The target is the DNA-directed RNA polymerase subunit alpha C-terminal domain-containing protein from Serratia fonticola.

Target sequence: MNIELNQEEATQIIELINQAWLDGFDNQELNSVFEKLKLALEQDSLKGDSLLVKIEHLGISTRTKNIFTSNGILTVGELINLGVIGALKLNNFGRGAQSEVTTALLKLGLTWPIRGGNNHG

Starting minibinder sequence: SPERERERAELSRRFTPMLRRLSELLDLVIAIKGGEAEERRSAAISAAISVAPEAQELLRLIRQ

In silico complex, binder last:
Amino acid sequence: MNIELNQEEATQIIELINQAWLDGFDNQELNSVFEKLKLALEQDSLKGDSLLVKIEHLGISTRTKNIFTSNGILTVGELINLGVIGALKLNNFGRGAQSEVTTALLKLGLTWPIRGGNNHG
Amino acid sequence: SPERERERAELSRRFTPMLRRLSELLDLVIAIKGGEAEERRSAAISAAISVAPEAQELLRLIRQ
């Protein structure tokens, strides 16, 4: 079955979005790509069970895990609700940690939204 | 350098249409489901994937 957007196919688009955000691009076209990629991944296979995965089981550094756990973020679902912008407000969370988390979520078939679950308009 | 800044601005102007094209291809991926449309969906996915590396190379050049 080649009709689904698989993890390898999504990686290039996710990496593009993350690099553009890190370079300070914030335009309507980039946001449109992100929202549509999110919809396409949800349509093809994203399951709620991935949201229950504990932060401790992600393939991210102990330092990054500690940033989240010290702020009460313990599951992937809570991480998705935090969003990239929310995470960047945490002490000691920078672009390196952002890249780690984006990659780890991709391995679960998830995108890390720029804004948390309550800010999506 | 001033020449680099002009080059960066020009590359950024090319970046936005690539994002627009990618967004349009993802619209097709979202809209096309199942059945007789599987080949069209696969073609839209393949096209979207081929835009991404081109856009990423442009972004890399912008960063230099």

All structures and binding effects here are predicted by computation, not measured in a laboratory.

Is binding better after the binder mutation R63E, or not? Not: it is predicted to be far worse. R63, on the binder's second helix, forms a salt bridge with target D23 and a hydrogen bond with target Q19. Glutamate would face D23 with a like charge, which may explain why no reliable complex emerges. The starting sequence remains the best design so far, and only steps that improve on it are kept.

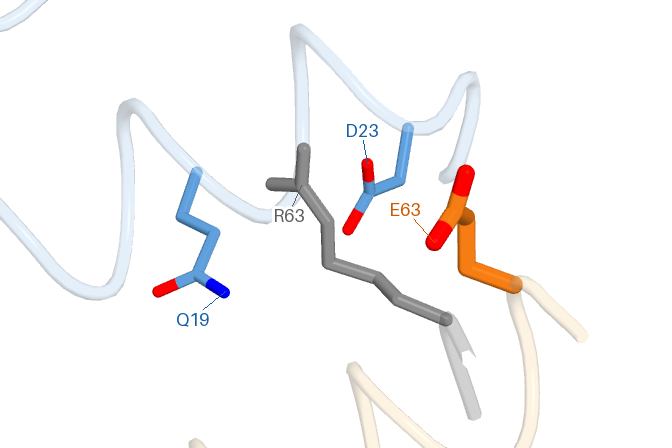
R63E beside target Q19 and D23, with the old side chain gray, the new one orange and target residues blue. Throughout, dashed lines are the polar contacts of just the one model drawn; the text follows the consensus of the predictions, so the two can differ.

Is V29I+V51A favourable or unfavourable for binding? Strongly unfavourable, the model predicts. V29, on the binder's first helix, only grazes target A40 and Q43, and V51, on the second, has no consistent contact. The variant finds no dependable binding position, a loss these sparse contacts do not explain.

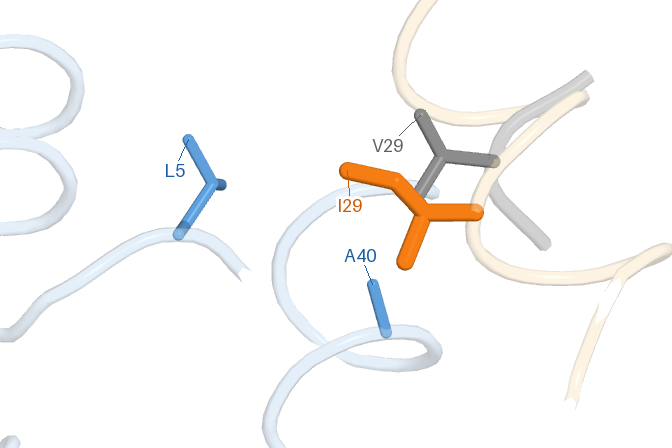
V29I, with target L5 and A40.

In the model, does L19S+V29H tighten or loosen the complex? It loosens it greatly, leaving the binder's placement uncertain. Binder L19, on the first helix, rests against target E29 and L30. Small, polar serine would give up much of that nonpolar contact, though the histidine at binder position 29 could also contribute.

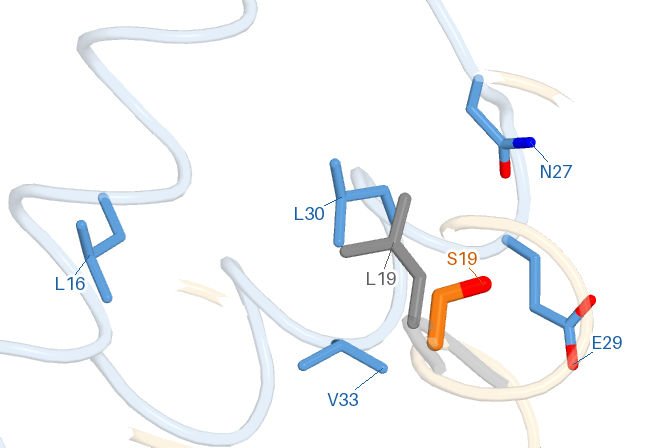
L19S, with target L16, N27, E29, L30 and V33.

How does K33R+L59V affect affinity for the target? Predicted affinity falls sharply, and no convincing complex forms. Binder K33 sits in the loop between the helices, with no stable partner at this stage. Binder L59, on the second helix, lies against target Q19, A20 and F25. Valine may be too short for that patch, but the two mutations cannot be judged separately.

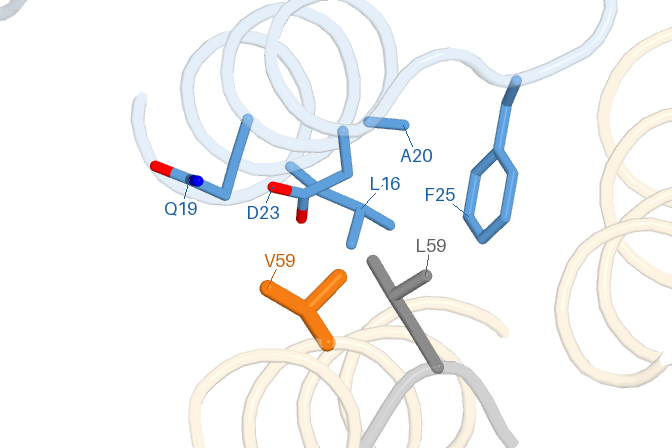
L59V, with target L16, Q19, A20, D23 and F25.

Does I49R+R63Q improve binding? No, the prediction is much worse, with no trustworthy arrangement of the chains. Binder I49, on the second helix, touches target E9, so arginine might seem a good match. However, it replaces a compact nonpolar side chain, while neutral glutamine at 63 cannot keep the salt bridge to target D23. Either could be costly.

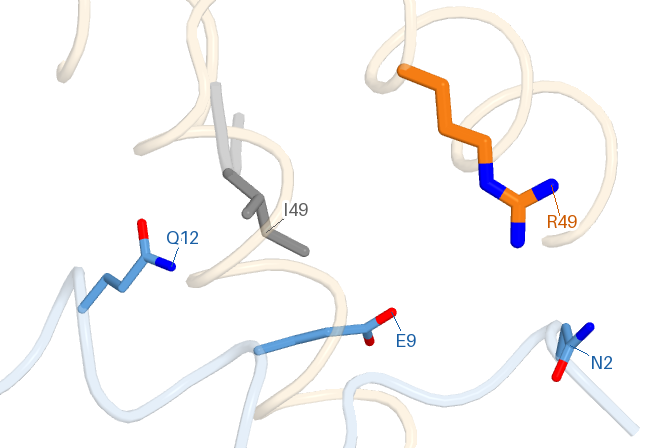
I49R laid onto the earlier design's pose, with target N2, E9 and Q12.

Is I32L+A43R a favourable change or an unfavourable one? Favourable in the prediction, and both mutations enter the best design so far. Neither position, one on each binder helix, contacts the target consistently before or after. Elsewhere, binder K33 gains a salt bridge to target D44 and binder I30 settles against target Q43, while binder E38 loses contact with target I3. The benefit is probably indirect, perhaps a small shift around the loop.

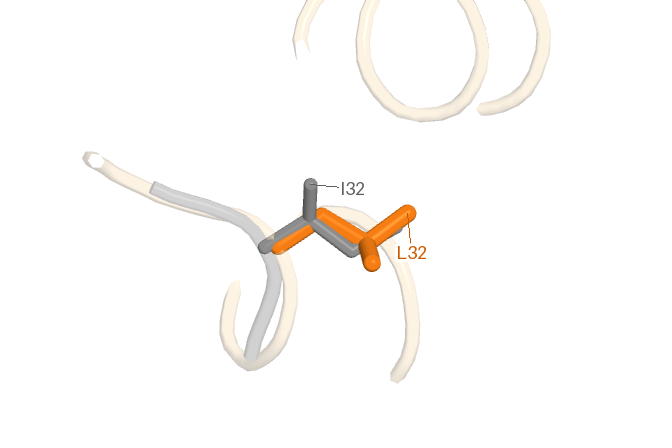
I32L, with no target residue close enough to be drawn.

Does L26W+D27T make the modelled complex tighter or looser? Much looser, with no settled binding position. On the binder's first helix, L26 nestles against target V33, K36 and L37, and D27 forms a salt bridge with that same K36. Tryptophan may crowd the site, and threonine removes the charge pairing.

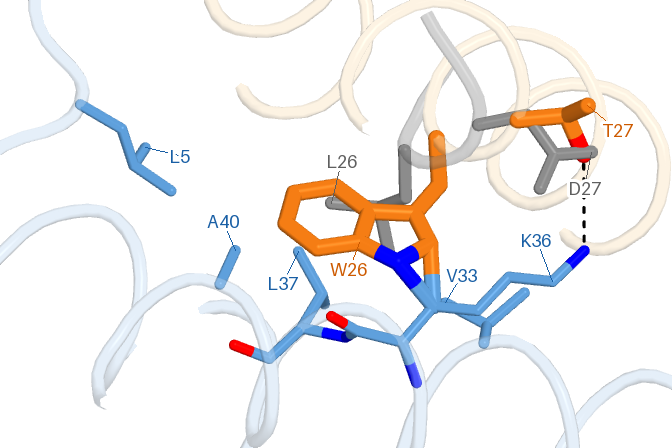
L26W and D27T, with target L5, V33, K36, L37 and A40.

What does F15V+R63V do to affinity? Computed affinity drops steeply, and the complex becomes uncertain. Binder F15, on the first helix, covers target L16, A20 and F25, a nonpolar patch that valine would probably fill less well. Valine at 63 also gives up the salt bridge to target D23, as did the other replacements there.

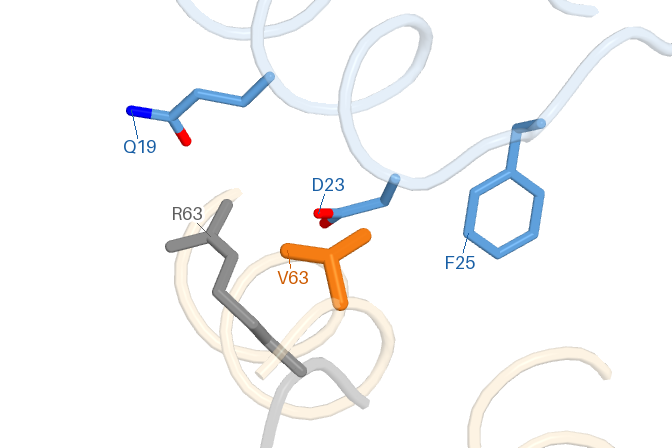
R63V laid onto the earlier design's pose, with target Q19, D23 and F25.

Is binding better with S12I+L19T? No, it is predicted to be far weaker, with no reliable placement. Binder S12, on the first helix, touches target F25, where isoleucine adds bulk. Threonine at 19, like serine earlier, is shorter and more polar than the leucine against target E29 and L30. This suggests a need for leucine's reach, although neither replacement is tested alone.

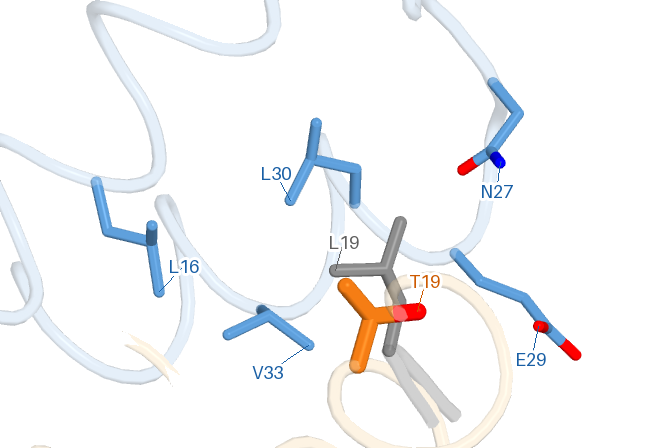
L19T, with target L16, N27, E29, L30 and V33.

Is L26I favourable or unfavourable? Very unfavourable in the model, which no longer places the binder with confidence. Isoleucine matches leucine in size and is similarly nonpolar, but it branches closer to the backbone. The site formed by target V33, K36 and L37 therefore seems to demand a particular shape.

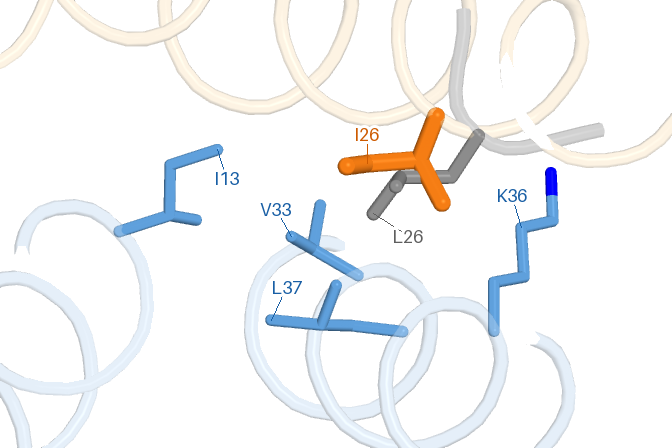
L26I, with target I13, V33, K36 and L37.

In the model, does L26R+I62Y tighten the complex or loosen it? It loosens it severely, and no dependable structure results. Arginine at binder position 26 would bring a positive charge beside target K36 and the nonpolar V33 and L37. Tyrosine enlarges binder I62, which meets target F25 from the second helix. Losing L26 could be enough, given the previous step.

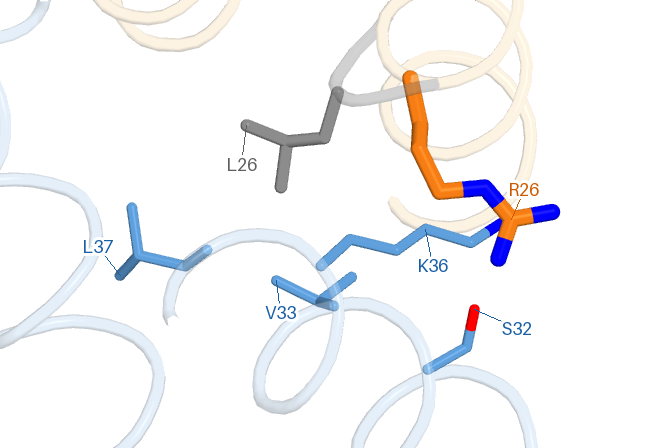
L26R laid onto the earlier design's pose, with target S32, V33, K36 and L37.

What is the effect of Q56M on affinity? Predicted affinity increases, and M56 joins the best design so far. Glutamine at this position on the binder's second helix touches only target L16, whereas methionine also reaches target E15 and Q19. Its flexible, nonpolar chain probably suits both the leucine and the carbon stems of its polar neighbours.

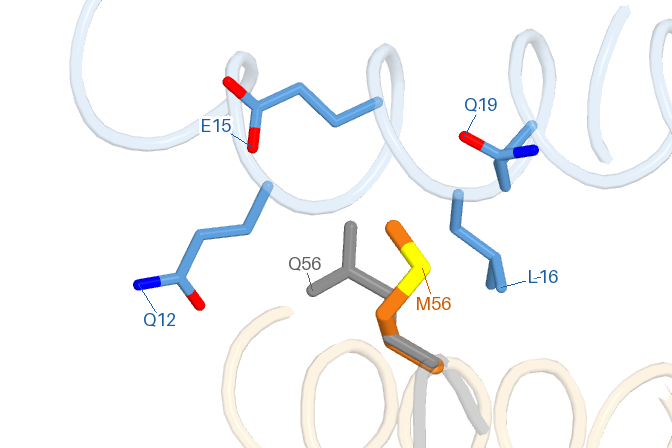
Q56M, with target Q12, E15, L16 and Q19.

Is binding better after F15L+L59V, or not? Not: the modelled binding is much worse. Binder L15 keeps contact with target F25 but loses L16, while binder V59 keeps target Q19 and A20 but loses F25. Binder L19 picks up a contact with F25, apparently too little to offset two smaller side chains over the same patch.

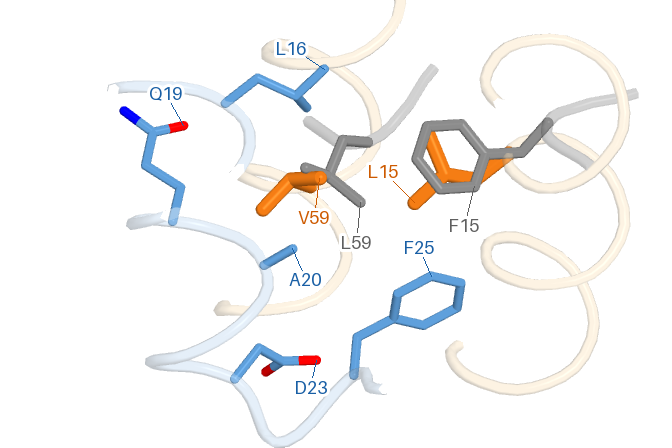
L59V and F15L, with target L16, Q19, A20, D23 and F25.

Is R20N favourable or unfavourable for binding? Neither; it looks neutral in the prediction and is not kept. Binder R20, on the first helix, forms a salt bridge with target E29, which asparagine only brushes. That bridge seems to add little, perhaps because water competes for the charges.

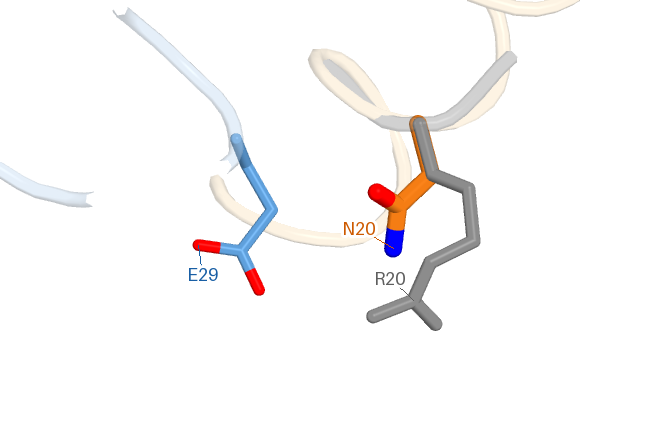
R20N, with target E29.

Does L28E+S42R tighten or loosen the modelled complex? It tightens it, and both mutations go into the best design so far. Position 28, on the binder's first helix, has no regular target contact either way. On the second helix, S42 hydrogen-bonds to the backbone of target N2. Arginine keeps that bond, adds one to the backbone of target E4, lies against M1 and forms a salt bridge with E9.

Meanwhile, binder K33 gains a salt bridge to target E4, binder I49 reaches target I13, and binder I45 loses contact with E4. Arginine's length and charge plausibly suit this acidic region, though L28E may share the credit.

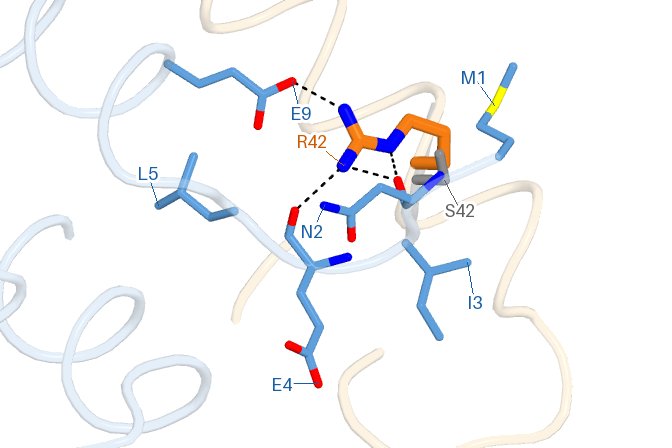
S42R, with target M1, N2, I3, E4, L5 and E9.

How does affinity respond to I30R? It decreases greatly in the prediction, with no credible complex. Binder I30, on the first helix, sits against target K36, L39, A40 and Q43, and a backbone hydrogen bond links it to Q43. A long, positive side chain probably fits poorly on this largely nonpolar surface next to a lysine.

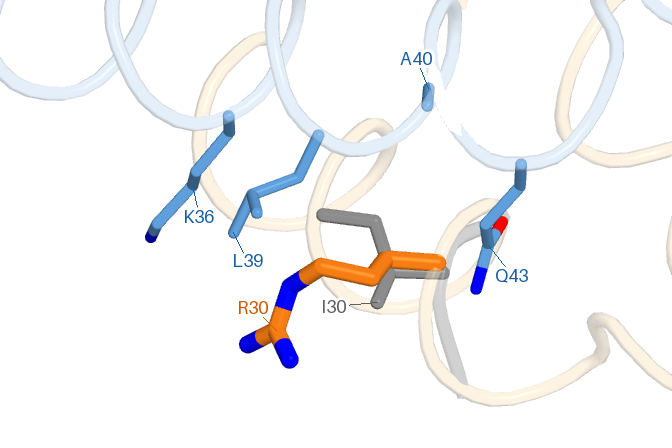
I30R laid onto the earlier design's pose, with target K36, L39, A40 and Q43.

Does binding improve with R20N+R42K? No, it is expected to be far worse. Binder N20 again gives up the bridge to target E29, but that was about neutral alone, which points to R42K. Lysine merely skims target I3, losing arginine's contacts with M1, N2, E4 and E9. Positive charge seems insufficient without arginine's broad, hydrogen-bonding tip.

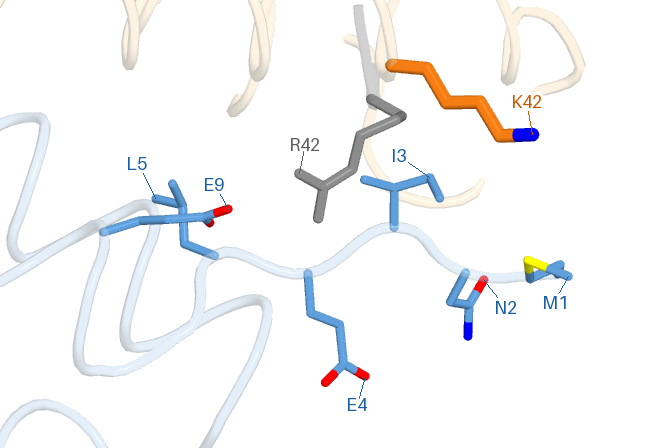
R42K, with target M1, N2, I3, E4, L5 and E9.

Is K33Q favourable or unfavourable? Unfavourable, according to the model. Binder K33 now forms salt bridges with target E4 and D44 and rests on Q43. Glutamine makes only glancing contact with target Q43 and K47, and binder R42 loses its hydrogen bond to the backbone of target N2. The loop's positive charge appears to help hold this region together.

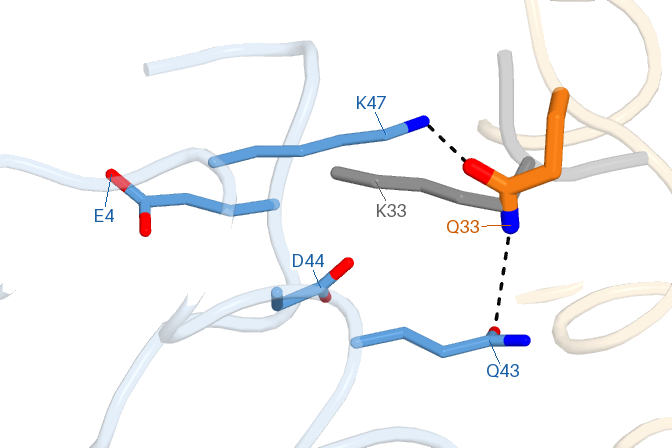
K33Q, with target E4, Q43, D44 and K47.

In the model, does I49L+L59M give a tighter or a looser complex? A much looser one. Binder L49 keeps target E9 but trades I13 for Q12. Binder M59 keeps leucine's partners and adds target L16, while binder F15 loses target A20. The lost nonpolar contacts may matter, but they do not clearly explain so large a drop.

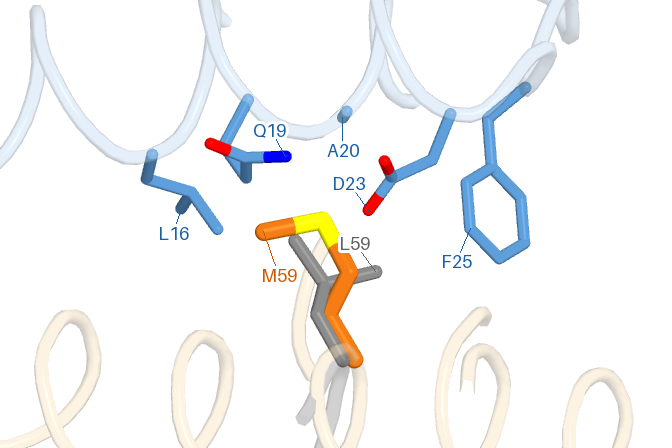
L59M, with target L16, Q19, A20, D23 and F25.

The best design overall carries I32L+A43R, Q56M and L28E+S42R. It is predicted to bind far better than the starting design, with a confidently modelled interface.

Final sequence: SPERERERAELSRRFTPMLRRLSELLDEVIALKGGEAEERRRRAISAAISVAPEAMELLRLIRQ

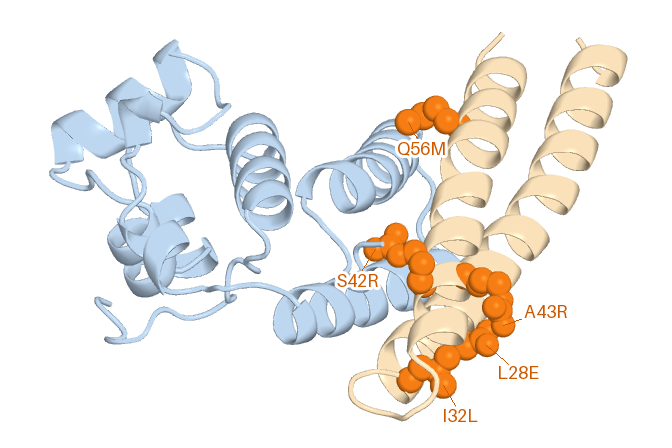
The whole final complex, with the target pale blue, the binder pale orange and side chains that differ from the start as orange spheres.

Against this target, the predictions favour two helices presenting closely fitted nonpolar side chains. The clearest cases are binder L26, against target V33, K36 and L37, and binder I30, against target K36, L39, A40 and Q43. Methionine is preferred to glutamine at binder position 56, over target E15, L16 and Q19. Paired mutations also suggest keeping binder F15 and L59 on the patch around target A20 and F25, L19 by target L30, and I49 by target I13.

The predictions also favour positive side chains facing particular acidic groups: binder R63 at target D23, K33 at target E4 and D44, and R42 at target E9 and the nearby backbone. Binder D27 complements target K36, though it is not tested alone, while the bridge from binder R20 to target E29 looks dispensable.

The changes to avoid, on these predictions, are arginine in place of binder L26 or I30, smaller side chains at 15, 19 and 59, and removal or reversal of the charge at 33 or 63. Even similar residues deserve caution, as with isoleucine for leucine at 26 and, probably, lysine for arginine at 42.